The target is a DUF2442 domain-containing protein from Chromatiaceae, possibly a single domain of it.

Target sequence: MDWDVKEAHVLEHGCIYVKFADGLEGKVRFQPTAYRGVFAKLRDPAEFNKLMVNGYFVTWPGELDLAPDAMHEQIEQSGEWIIH

Starting antibody Fv, numbered sequentially along each chain: VH: EVQLQESGPSLVKPSQTLSLTCSVTGDSVRSGLWSWIRKFPGNKLEYMGYINQVGSTYYHPSLKSRISITRDTSKNQYYLQLNSVTTEDTATYYCARLGLDYWGQGTSVTVSS VL: DIVLTQSPATLSVTPGDSVSLSCRASQSIEDALHWYQQKSHESPRLLIKYANELESGIPSRFSGSGSGTDFTLSINSVETEDFGMYFCQQAFDETYTFGGGTKLEIK

Predicted structure:
Amino acid sequence: MDWDVKEAHVLEHGCIYVKFADGLEGKVRFQPTAYRGVFAKLRDPAEFNKLMVNGYFVTWPGELDLAPDAMHEQIEQSGEWIIH
Amino acid sequence: EVQLQESGPSLVKPSQTLSLTCSVTGDSVRSGLWSWIRKFPGNKLEYMGYINQVGSTYYHPSLKSRISITRDTSKNQYYLQLNSVTTEDTATYYCARLGLDYWGQGTSVTVSS
Amino acid sequence: DIVLTQSPATLSVTPGDSVSLSCRASQSIEDALHWYQQKSHESPRLLIKYANELESGIPSRFSGSGSGTDFTLSINSVETEDFGMYFCQQAFDETYTFGGGTKLEIK
């Protein structure tokens, strides 16, 4: 799929770089309000930096996934996806 | 097993730069996240900062103007520089993996004339 | 800044006693609190993550509880190797603030 995530890594706490199979690249940025529910532990930099990519999407331990199609759409429109 | 070892001078004069090295074995500095912590006389611990897999750093606000954390992935080492030291920087300095599950032995640094 | 206050500063006990050490945060840190042990001339050792998650290799006599602002480290039946300093540390933000410590000493 065009929105399959090929590469991702942490730039700084709350901000990641991503690159898609179609060559689109950009950033995902977590606002402080995004760290709630299942994402609450990502407020800790040690947990945030456990970021992985499985060839399809970005994930953290515990199956904390980011939707690659939504991510691709936001990055295509504005260069980044700001998660609230 | 991950092991960390601090090295550097035990005595530094006021206004000089404190430079410490952390040597890492059993893990890769390139792929890990690495911290510096210090313990003052009187058992007060202070988290100083970390460096991540892409070389980006976090520094404690109280140190931000004076601290630098860098790395050399070919030597599997990372470094602390603390500029313009005073006697209040006298402490035991530890390197540790982020998450603070593995620590070095610590190195005692005295800042004195 | 998040301030962690540990109490008591010193706790004198006999081996076999059960004890509780307190850590209080100046604001809610949810469950983002870790506990460390530091014996003389040693580095800190991580005991408990996220208030109640016991680290691998740590004896089951150690346990943690609490959330929000009030946290407790409990040691059921203190052993002689348990004497030393205990620190709490918040992982709620990047400042990773430590408490002032509690010294557990033999009575």
């Amino acid at each position: 799929m065009d929105w399959d995530v090929k590469e991702a890594h942490v730039l700084e706490h709350g901000c990641i770089y991503v690159k898609f199979a179609d060559g689109l690249e950009g950033k995902v940025r977590f606002q402080p309000t995004a760290y709630r529910g299942v994402f609450a532990k990502l407020r800790d930099p040690a947990e945030f930096n456990k970021l992985m990519v499985n060839g399809y999407f970005v994930t953290w331990p515990g199956e904390l996934d980011l939707a690659p199609d939504a991510m691709h759409e936001q990055i295509e429109q504005s260069g980044e996806w700001i998660i609230h | 097993e991950v092991q960390l070892q601090e090295s550097g001078p035990s005595l530094v004069k006021p206004s000089q730069t404190l430079s410490l090295t952390c040597s890492v074995t059993g893990d890769s500095v390139r792929s890990g996240l690495w911290s510096w912590i210090r313990k003052f006389p009187g058992n007060k611990l202070e988290y100083m900062g970390y460096i991540n897999q892409v070389g980006s750093t976090y520094y404690h606000p109280s140190l931000k103007s004076r601290i630098s954390i860098t790395r050399d992935t070919s030597k599997n080492q990372y470094y602390l520089q603390l500029n313009s030291v005073t006697t209040e920087d006298t402490a035991t300095y530890y390197c540790a993996r982020l998450g603070l599950d593995y620590w070095g032995q610590g190195t005692s640094v005295t800042v004195s004339s | 800044d998040i301030v962690l206050t540990q109490s008591p500063a010193t706790l004198s006990v006999t081996p076999g006693d059960s004890v509780s050490l307190s850590c209080r945060a100046s604001q809610s840190i949810e469950d983002a609190l870790h506990w460390y042990q530091q014996k003389s001339h040693e580095s800190p050792r991580l005991l408990i993550k996220y208030a109640n998650e016991l680290e691998s290799g740590i004896p089951s006599r150690f346990s943690g509880s609490g959330s929000g602002t009030d946290f407790t480290l409990s040691i059921n039946s203190v052993e002689t190797e348990d004497f030393g300093m205990y620190f709490c540390q918040q992982a709620f933000d990047e400042t990773y603030t430590f408490g002032g410590g509690t010294k557990l000493e033999i009575k």

All structures here are computed, and every effect on binding is a model's judgment of the interface rather than a measurement.

Problem. The starting design is the first reference, the best design so far, against which a variant is compared. Its VL F92 rests against target R43, while VL D93 has no consistent target contact. What do VL F92A and VL D93N do together?

Solution. The variant ranks about level, and the reference stays. A92 only grazes R43, and N93 lightly brushes target P45. An aromatic ring can stack against arginine, but this pairing appears to contribute little.

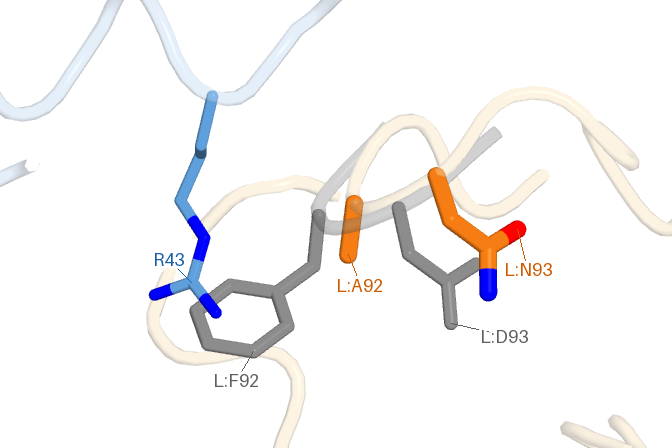
VL F92A and D93N are shown near target R43, with old side chains in gray, new ones in orange and target residues in blue. The close-ups each come from a single predicted structure, whose polar contacts are dashed; only those that persist from model to model count as bonds in the text.

Problem. VH S56 hydrogen-bonds to the backbone of target L11. VL Y96 lies against target D44 and P45 and hydrogen-bonds to D44 and the A46 backbone. How does a variant with VH S56Y and VL Y96F fare?

Solution. Computed binding goes down sharply, and both edits are dropped. The model cannot place the antibody reliably. Phenylalanine lacks the hydroxyl that lets tyrosine hydrogen-bond, and tyrosine is much bulkier than serine, so either edit could be responsible.

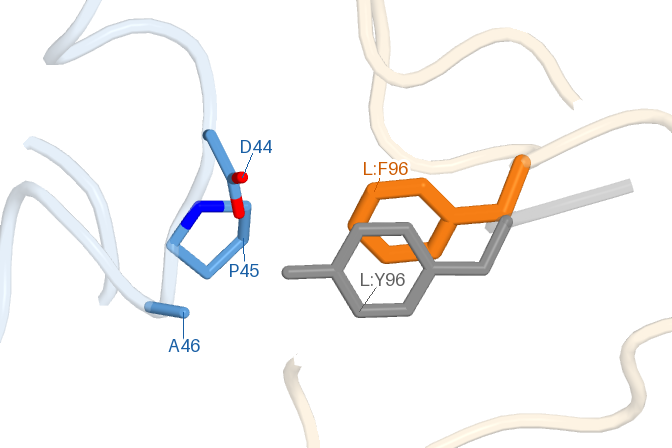
VL Y96F is shown with target D44, P45 and A46.

Problem. VH Y50 sits against target P45. What happens with VH Y50L?

Solution. The edit is expected to hurt, so tyrosine stays. The position of the antibody becomes uncertain. A flat aromatic face is a good partner for a proline ring, and branched leucine probably cannot offer the same fit despite being hydrophobic.

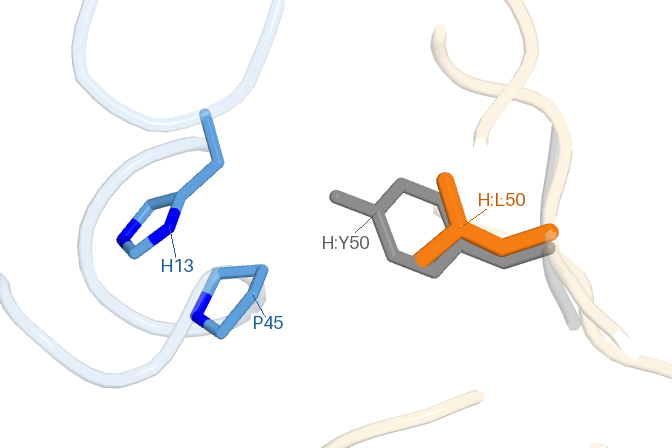
VH Y50L is shown with target H13 and P45.

Problem. The ring of VL F92 contacts target R43. What does VL F92A do on its own?

Solution. Predicted affinity is essentially unchanged, and the reference stands. A92 hardly reaches R43, while VH Q53 gains a hydrogen bond to the backbone of target N49. The ring seems dispensable, although the new bond may offset its loss.

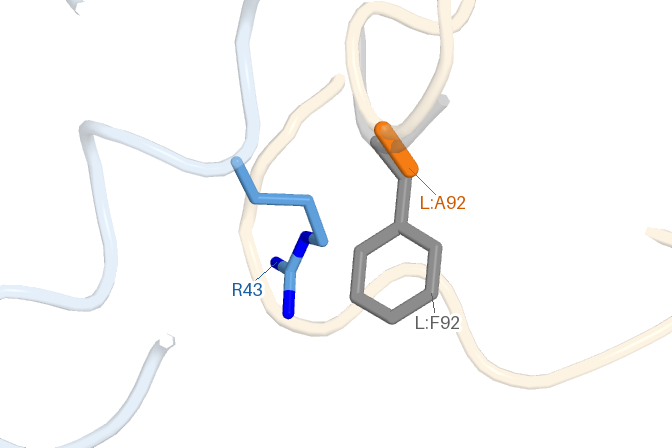
VL F92A is shown with target R43.

Problem. VH L98 nestles against target P45 and A46, and VL F92 against target R43. What follows from VH L98Y with VL F92L?

Solution. This variant ranks far lower and is set aside. No dependable model of the complex emerges. Since position 92 tolerates alanine, the likelier cause is tyrosine crowding the space at 98, but the pair does not separate the two edits.

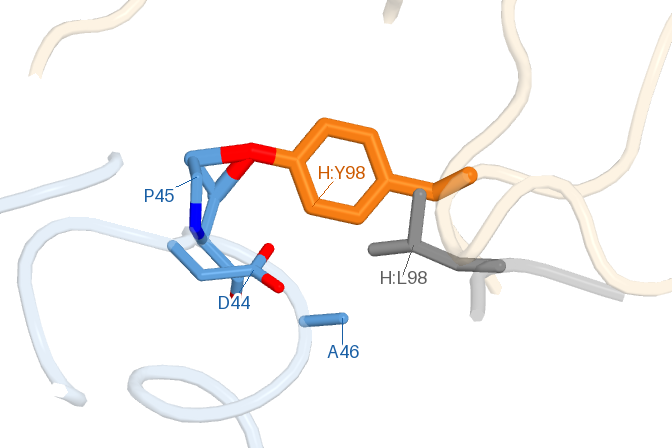
VH L98Y is shown with target D44, P45 and A46.

Problem. VH L98 covers target P45 and A46, and VL Y96 engages target D44, P45 and A46. How does the design respond to VH L98F and VL Y96K?

Solution. Predicted affinity decreases greatly, and neither edit is kept. The binding arrangement is left unresolved. Lysine might pair with D44, but it gives up a rigid ring and hydroxyl, while phenylalanine adds bulk nearby. The blame cannot be divided between them.

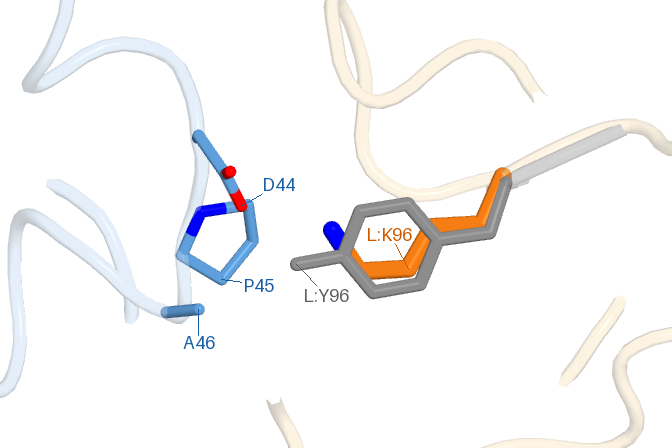
VL Y96K is overlaid on the reference pose with target D44, P45 and A46.

Problem. VH V54 touches target H9 and L11, whereas VL D93 has no lasting partner on the target. What is the effect of VH V54I with VL D93N?

Solution. Computed binding holds about steady, leaving the reference in place. I54 keeps the contact with L11 but not H9, and N93 finds no stable partner. Valine and isoleucine are both branched and nonpolar, which may explain why either can lie against L11.

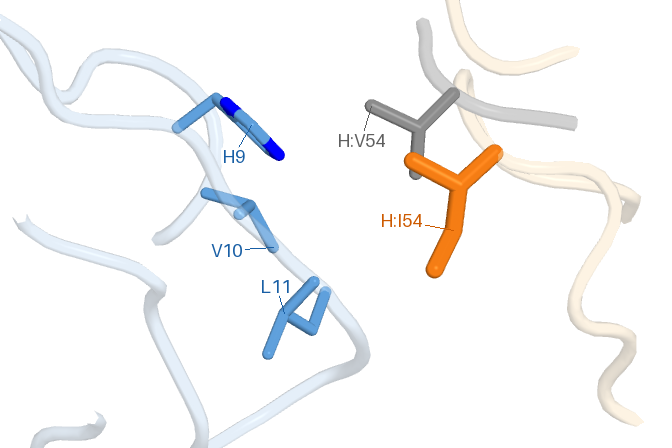
VH V54I is shown with target H9, V10 and L11.

Problem. Neither VL D93 nor VL T95, both in CDR-L3, contacts the target consistently. What comes of VL D93N with VL T95A?

Solution. The pair is expected to help greatly, and this variant becomes the reference. N93 skims target R43 and P45, while A95 makes no steady contact. VH Q53 gains a hydrogen bond to target N49, and VL Y96 loses its bond to the A46 backbone.

These small shifts do not readily explain the gain, which may come from how the loop settles. D93N appears in two earlier neutral variants, pointing toward T95A or the combination, but T95A is never tested alone.

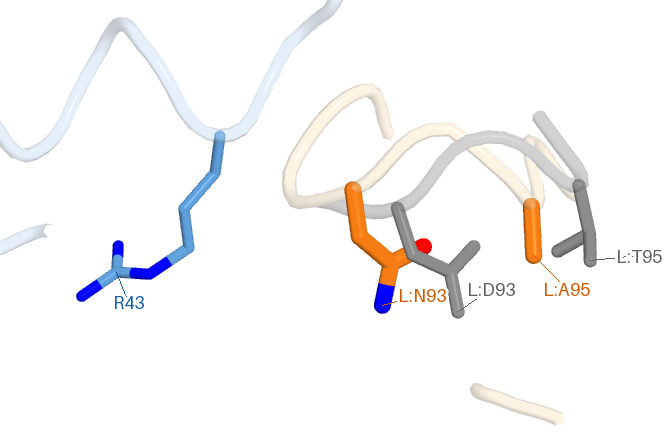
VL D93N and T95A are shown with target R43.

Problem. In the new reference, VL Y96 both leans on target D44 and hydrogen-bonds to it. What does VL Y96R do?

Solution. Computed binding drops steeply, so Y96 remains. The model gives no trustworthy placement. Arginine could in principle form a salt bridge with D44, but opposite charge is apparently no substitute for the shape and hydroxyl of tyrosine.

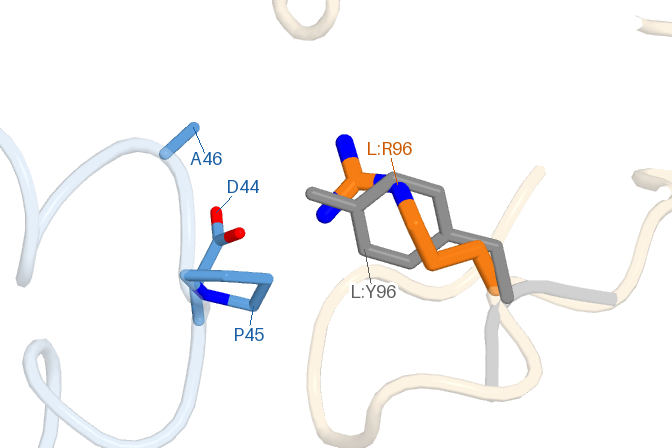
VL Y96R is overlaid on the reference pose with target D44, P45 and A46.

Problem. VH L33 lies against target N49. How does VH L33F compare?

Solution. It ranks lower, and leucine is retained. F33 still contacts N49, but the hydrogen bond from VH Q53 to that residue disappears. The larger ring may disturb a neighboring polar interaction without supplying anything as useful.

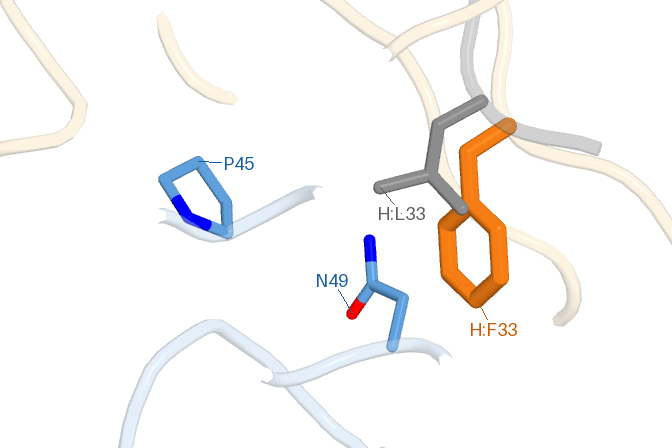
VH L33F is shown with target P45 and N49.

Problem. VH L33 contacts target N49, and VL D31 just reaches target K41. What results from combining VH L33F and VL D31G?

Solution. Predicted affinity decreases by a wide margin, and the variant is discarded. F33 touches target V10 as well as N49, but the VH Q53 hydrogen bond is again missing. G31 has no steady contact, and the salt bridge between VL E53 and K41 is lost.

The drop exceeds that for L33F alone, suggesting an added cost from D31G. Glycine removes a negative charge near K41 and may loosen the loop.

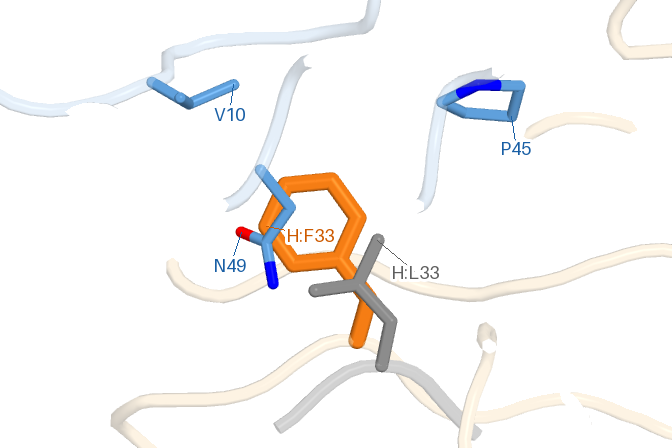
VH L33F is shown with target V10, P45 and N49.

Problem. VH L98 presents a nonpolar side chain to target P45 and A46. What happens with VH L98H?

Solution. The edit is expected to hurt badly and is not adopted. The complex can no longer be modelled with confidence. Histidine puts a polar ring against a nonpolar patch. The tyrosine and phenylalanine variants, though each carries another edit, also fit the idea that rings suit this space poorly.

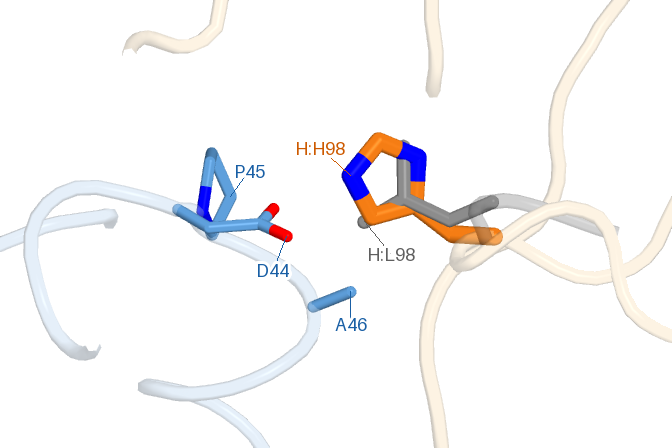
VH L98H is shown with target D44, P45 and A46.

Problem. VL D31 grazes target K41. The framework residue VL K49, which starts out in a salt bridge with target E47, now sits near the like charge of target K50. What do VL D31P and VL K49H do?

Solution. Computed binding goes down, so the reference is unchanged. Neither new residue holds a target contact, and the salt bridges from VL E30 to target R43 and from VL E53 to K41 vanish. Any relief of repulsion seems to be outweighed. Proline may reshape CDR-L1, and both variants that replace D31 lose the K41 bridge, but K49H could also contribute.

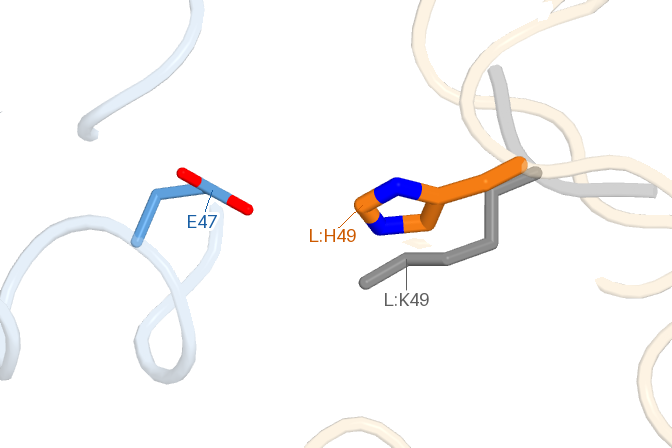
VL K49H is shown with target E47.

Problem. VH G99, in CDR-H3, makes only glancing contact with target A46. What is the effect of VH G99P?

Solution. Predicted affinity increases, and the variant takes over as the reference. P99 still only brushes A46. VH L33 gains contact with target P45, VH L98 loses its close fit with P45 and A46, and VL K49 no longer sits close to target K50. Proline restricts the backbone, so it may hold this short loop in a favorable shape.

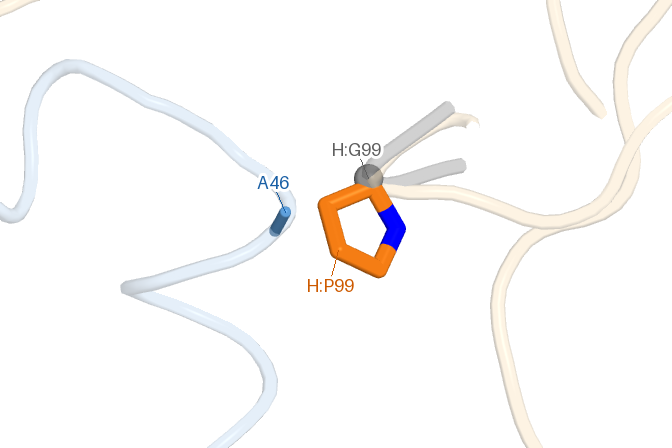
VH G99P is shown with target A46.

Problem. VH P99 now sits at the edge of target A46. How does VH P99V fare?

Solution. Valine ranks far lower, and proline stays. V99 touches A46 just as lightly, and VH L98 even regains its contact with A46, so the contacts do not explain the loss. Backbone shape is a plausible reason: glycine and proline both fit tight turns more readily than valine does.

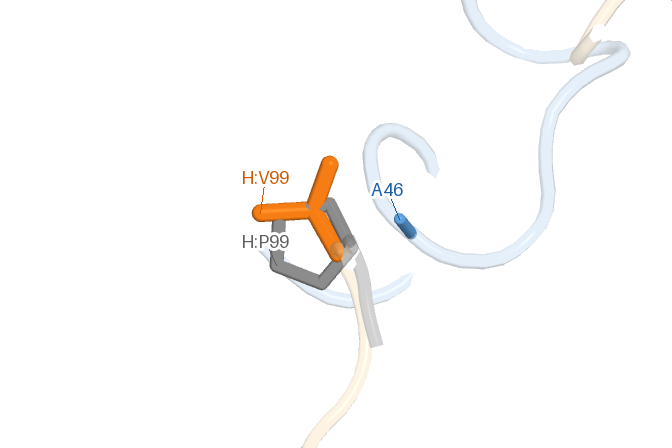
VH P99V is shown with target A46.

Problem. VH L33 spans target P45 and N49, while VL Y96 rests on target D44 and P45 and hydrogen-bonds to D44. What follows from VH L33S with VL Y96S?

Solution. Computed binding falls a long way, and both edits are rejected. The model finds no convincing arrangement of the partners. Two small polar residues probably leave P45 poorly covered, and serine may be too short to reach D44. Their separate effects are unknown.

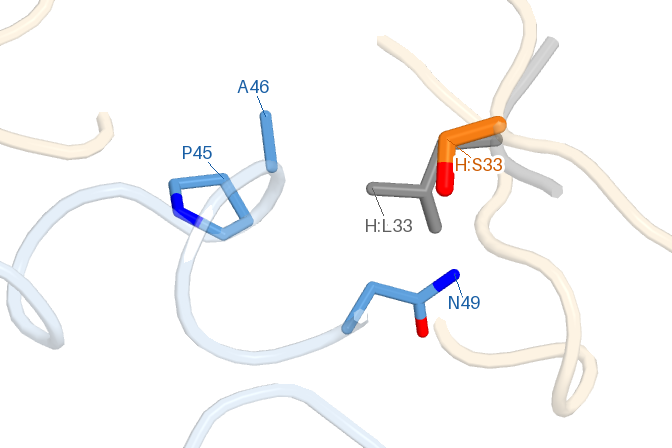
VH L33S is overlaid on the reference pose with target P45, A46 and N49.

Problem. VH Y50 lies against target P45, and VL F92 against target R43. What do VH Y50T and VL F92W do together?

Solution. They are expected to hurt severely, and the reference holds. W92 keeps the contact with R43, but T50 has no stable contact with the target. Losing the ring against P45 is the likelier cause, in keeping with VH Y50L, though a cost from tryptophan cannot be excluded.

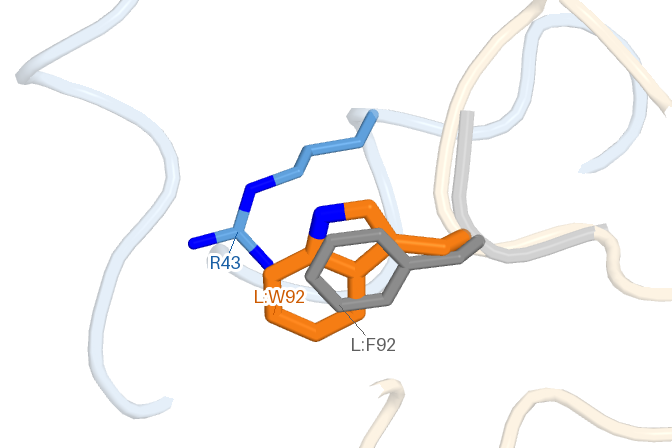
VL F92W is shown with target R43.

Problem. VH G32 makes only faint contact with target N49. What does VH G32R change?

Solution. The ranking stays about the same, and the edit is not carried forward. R32 likewise only grazes N49. The long charged side chain presumably finds room at the rim without gaining a useful partner.

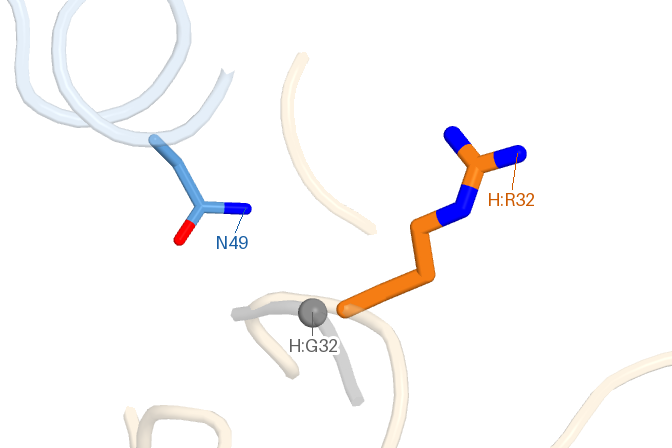
VH G32R is shown with target N49.

The best design overall carries VL D93N, VL T95A and VH G99P. It ranks far higher than the start, and its interface is predicted with confidence.

Final sequence: VH: EVQLQESGPSLVKPSQTLSLTCSVTGDSVRSGLWSWIRKFPGNKLEYMGYINQVGSTYYHPSLKSRISITRDTSKNQYYLQLNSVTTEDTATYYCARLPLDYWGQGTSVTVSS VL: DIVLTQSPATLSVTPGDSVSLSCRASQSIEDALHWYQQKSHESPRLLIKYANELESGIPSRFSGSGSGTDFTLSINSVETEDFGMYFCQQAFNEAYTFGGGTKLEIK

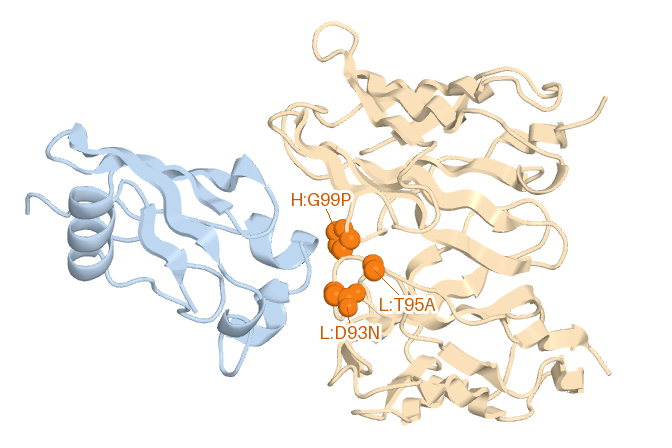
The whole final complex is shown with the target in pale blue, the binder in pale orange and the side chains that differ from the start as orange spheres.

The predictions favor a binder that closely surrounds target D44 and P45. That means tyrosine at VL 96, offering a ring and a hydrogen bond to D44, an aromatic ring at VH 50 against P45, and leucine at VH 33 against P45 and N49. Leucine is also favored at VH 98, although its direct contacts recede in the final model.

Around this center, the modelled interface uses VH N52 and S56 to hydrogen-bond to the target L11 backbone, VH Q53 to bond to N49, and a branched nonpolar residue at VH 54 against L11. VL Y50 contacts target K41 and bonds to D44 and E47, VL E94 lies against P45, and acidic VL E30 pairs with R43. VL 92 and VH 32 appear more forgiving.

The predicted gains come from loop residues with little direct contact: proline at VH 99, and asparagine at VL 93 together with alanine at VL 95. The predictions argue against trading VL Y96 for a positive charge, shrinking VH Y50, putting rings at VH 33 or 98, or placing valine at VH 99, and they suggest caution in replacing VL D31.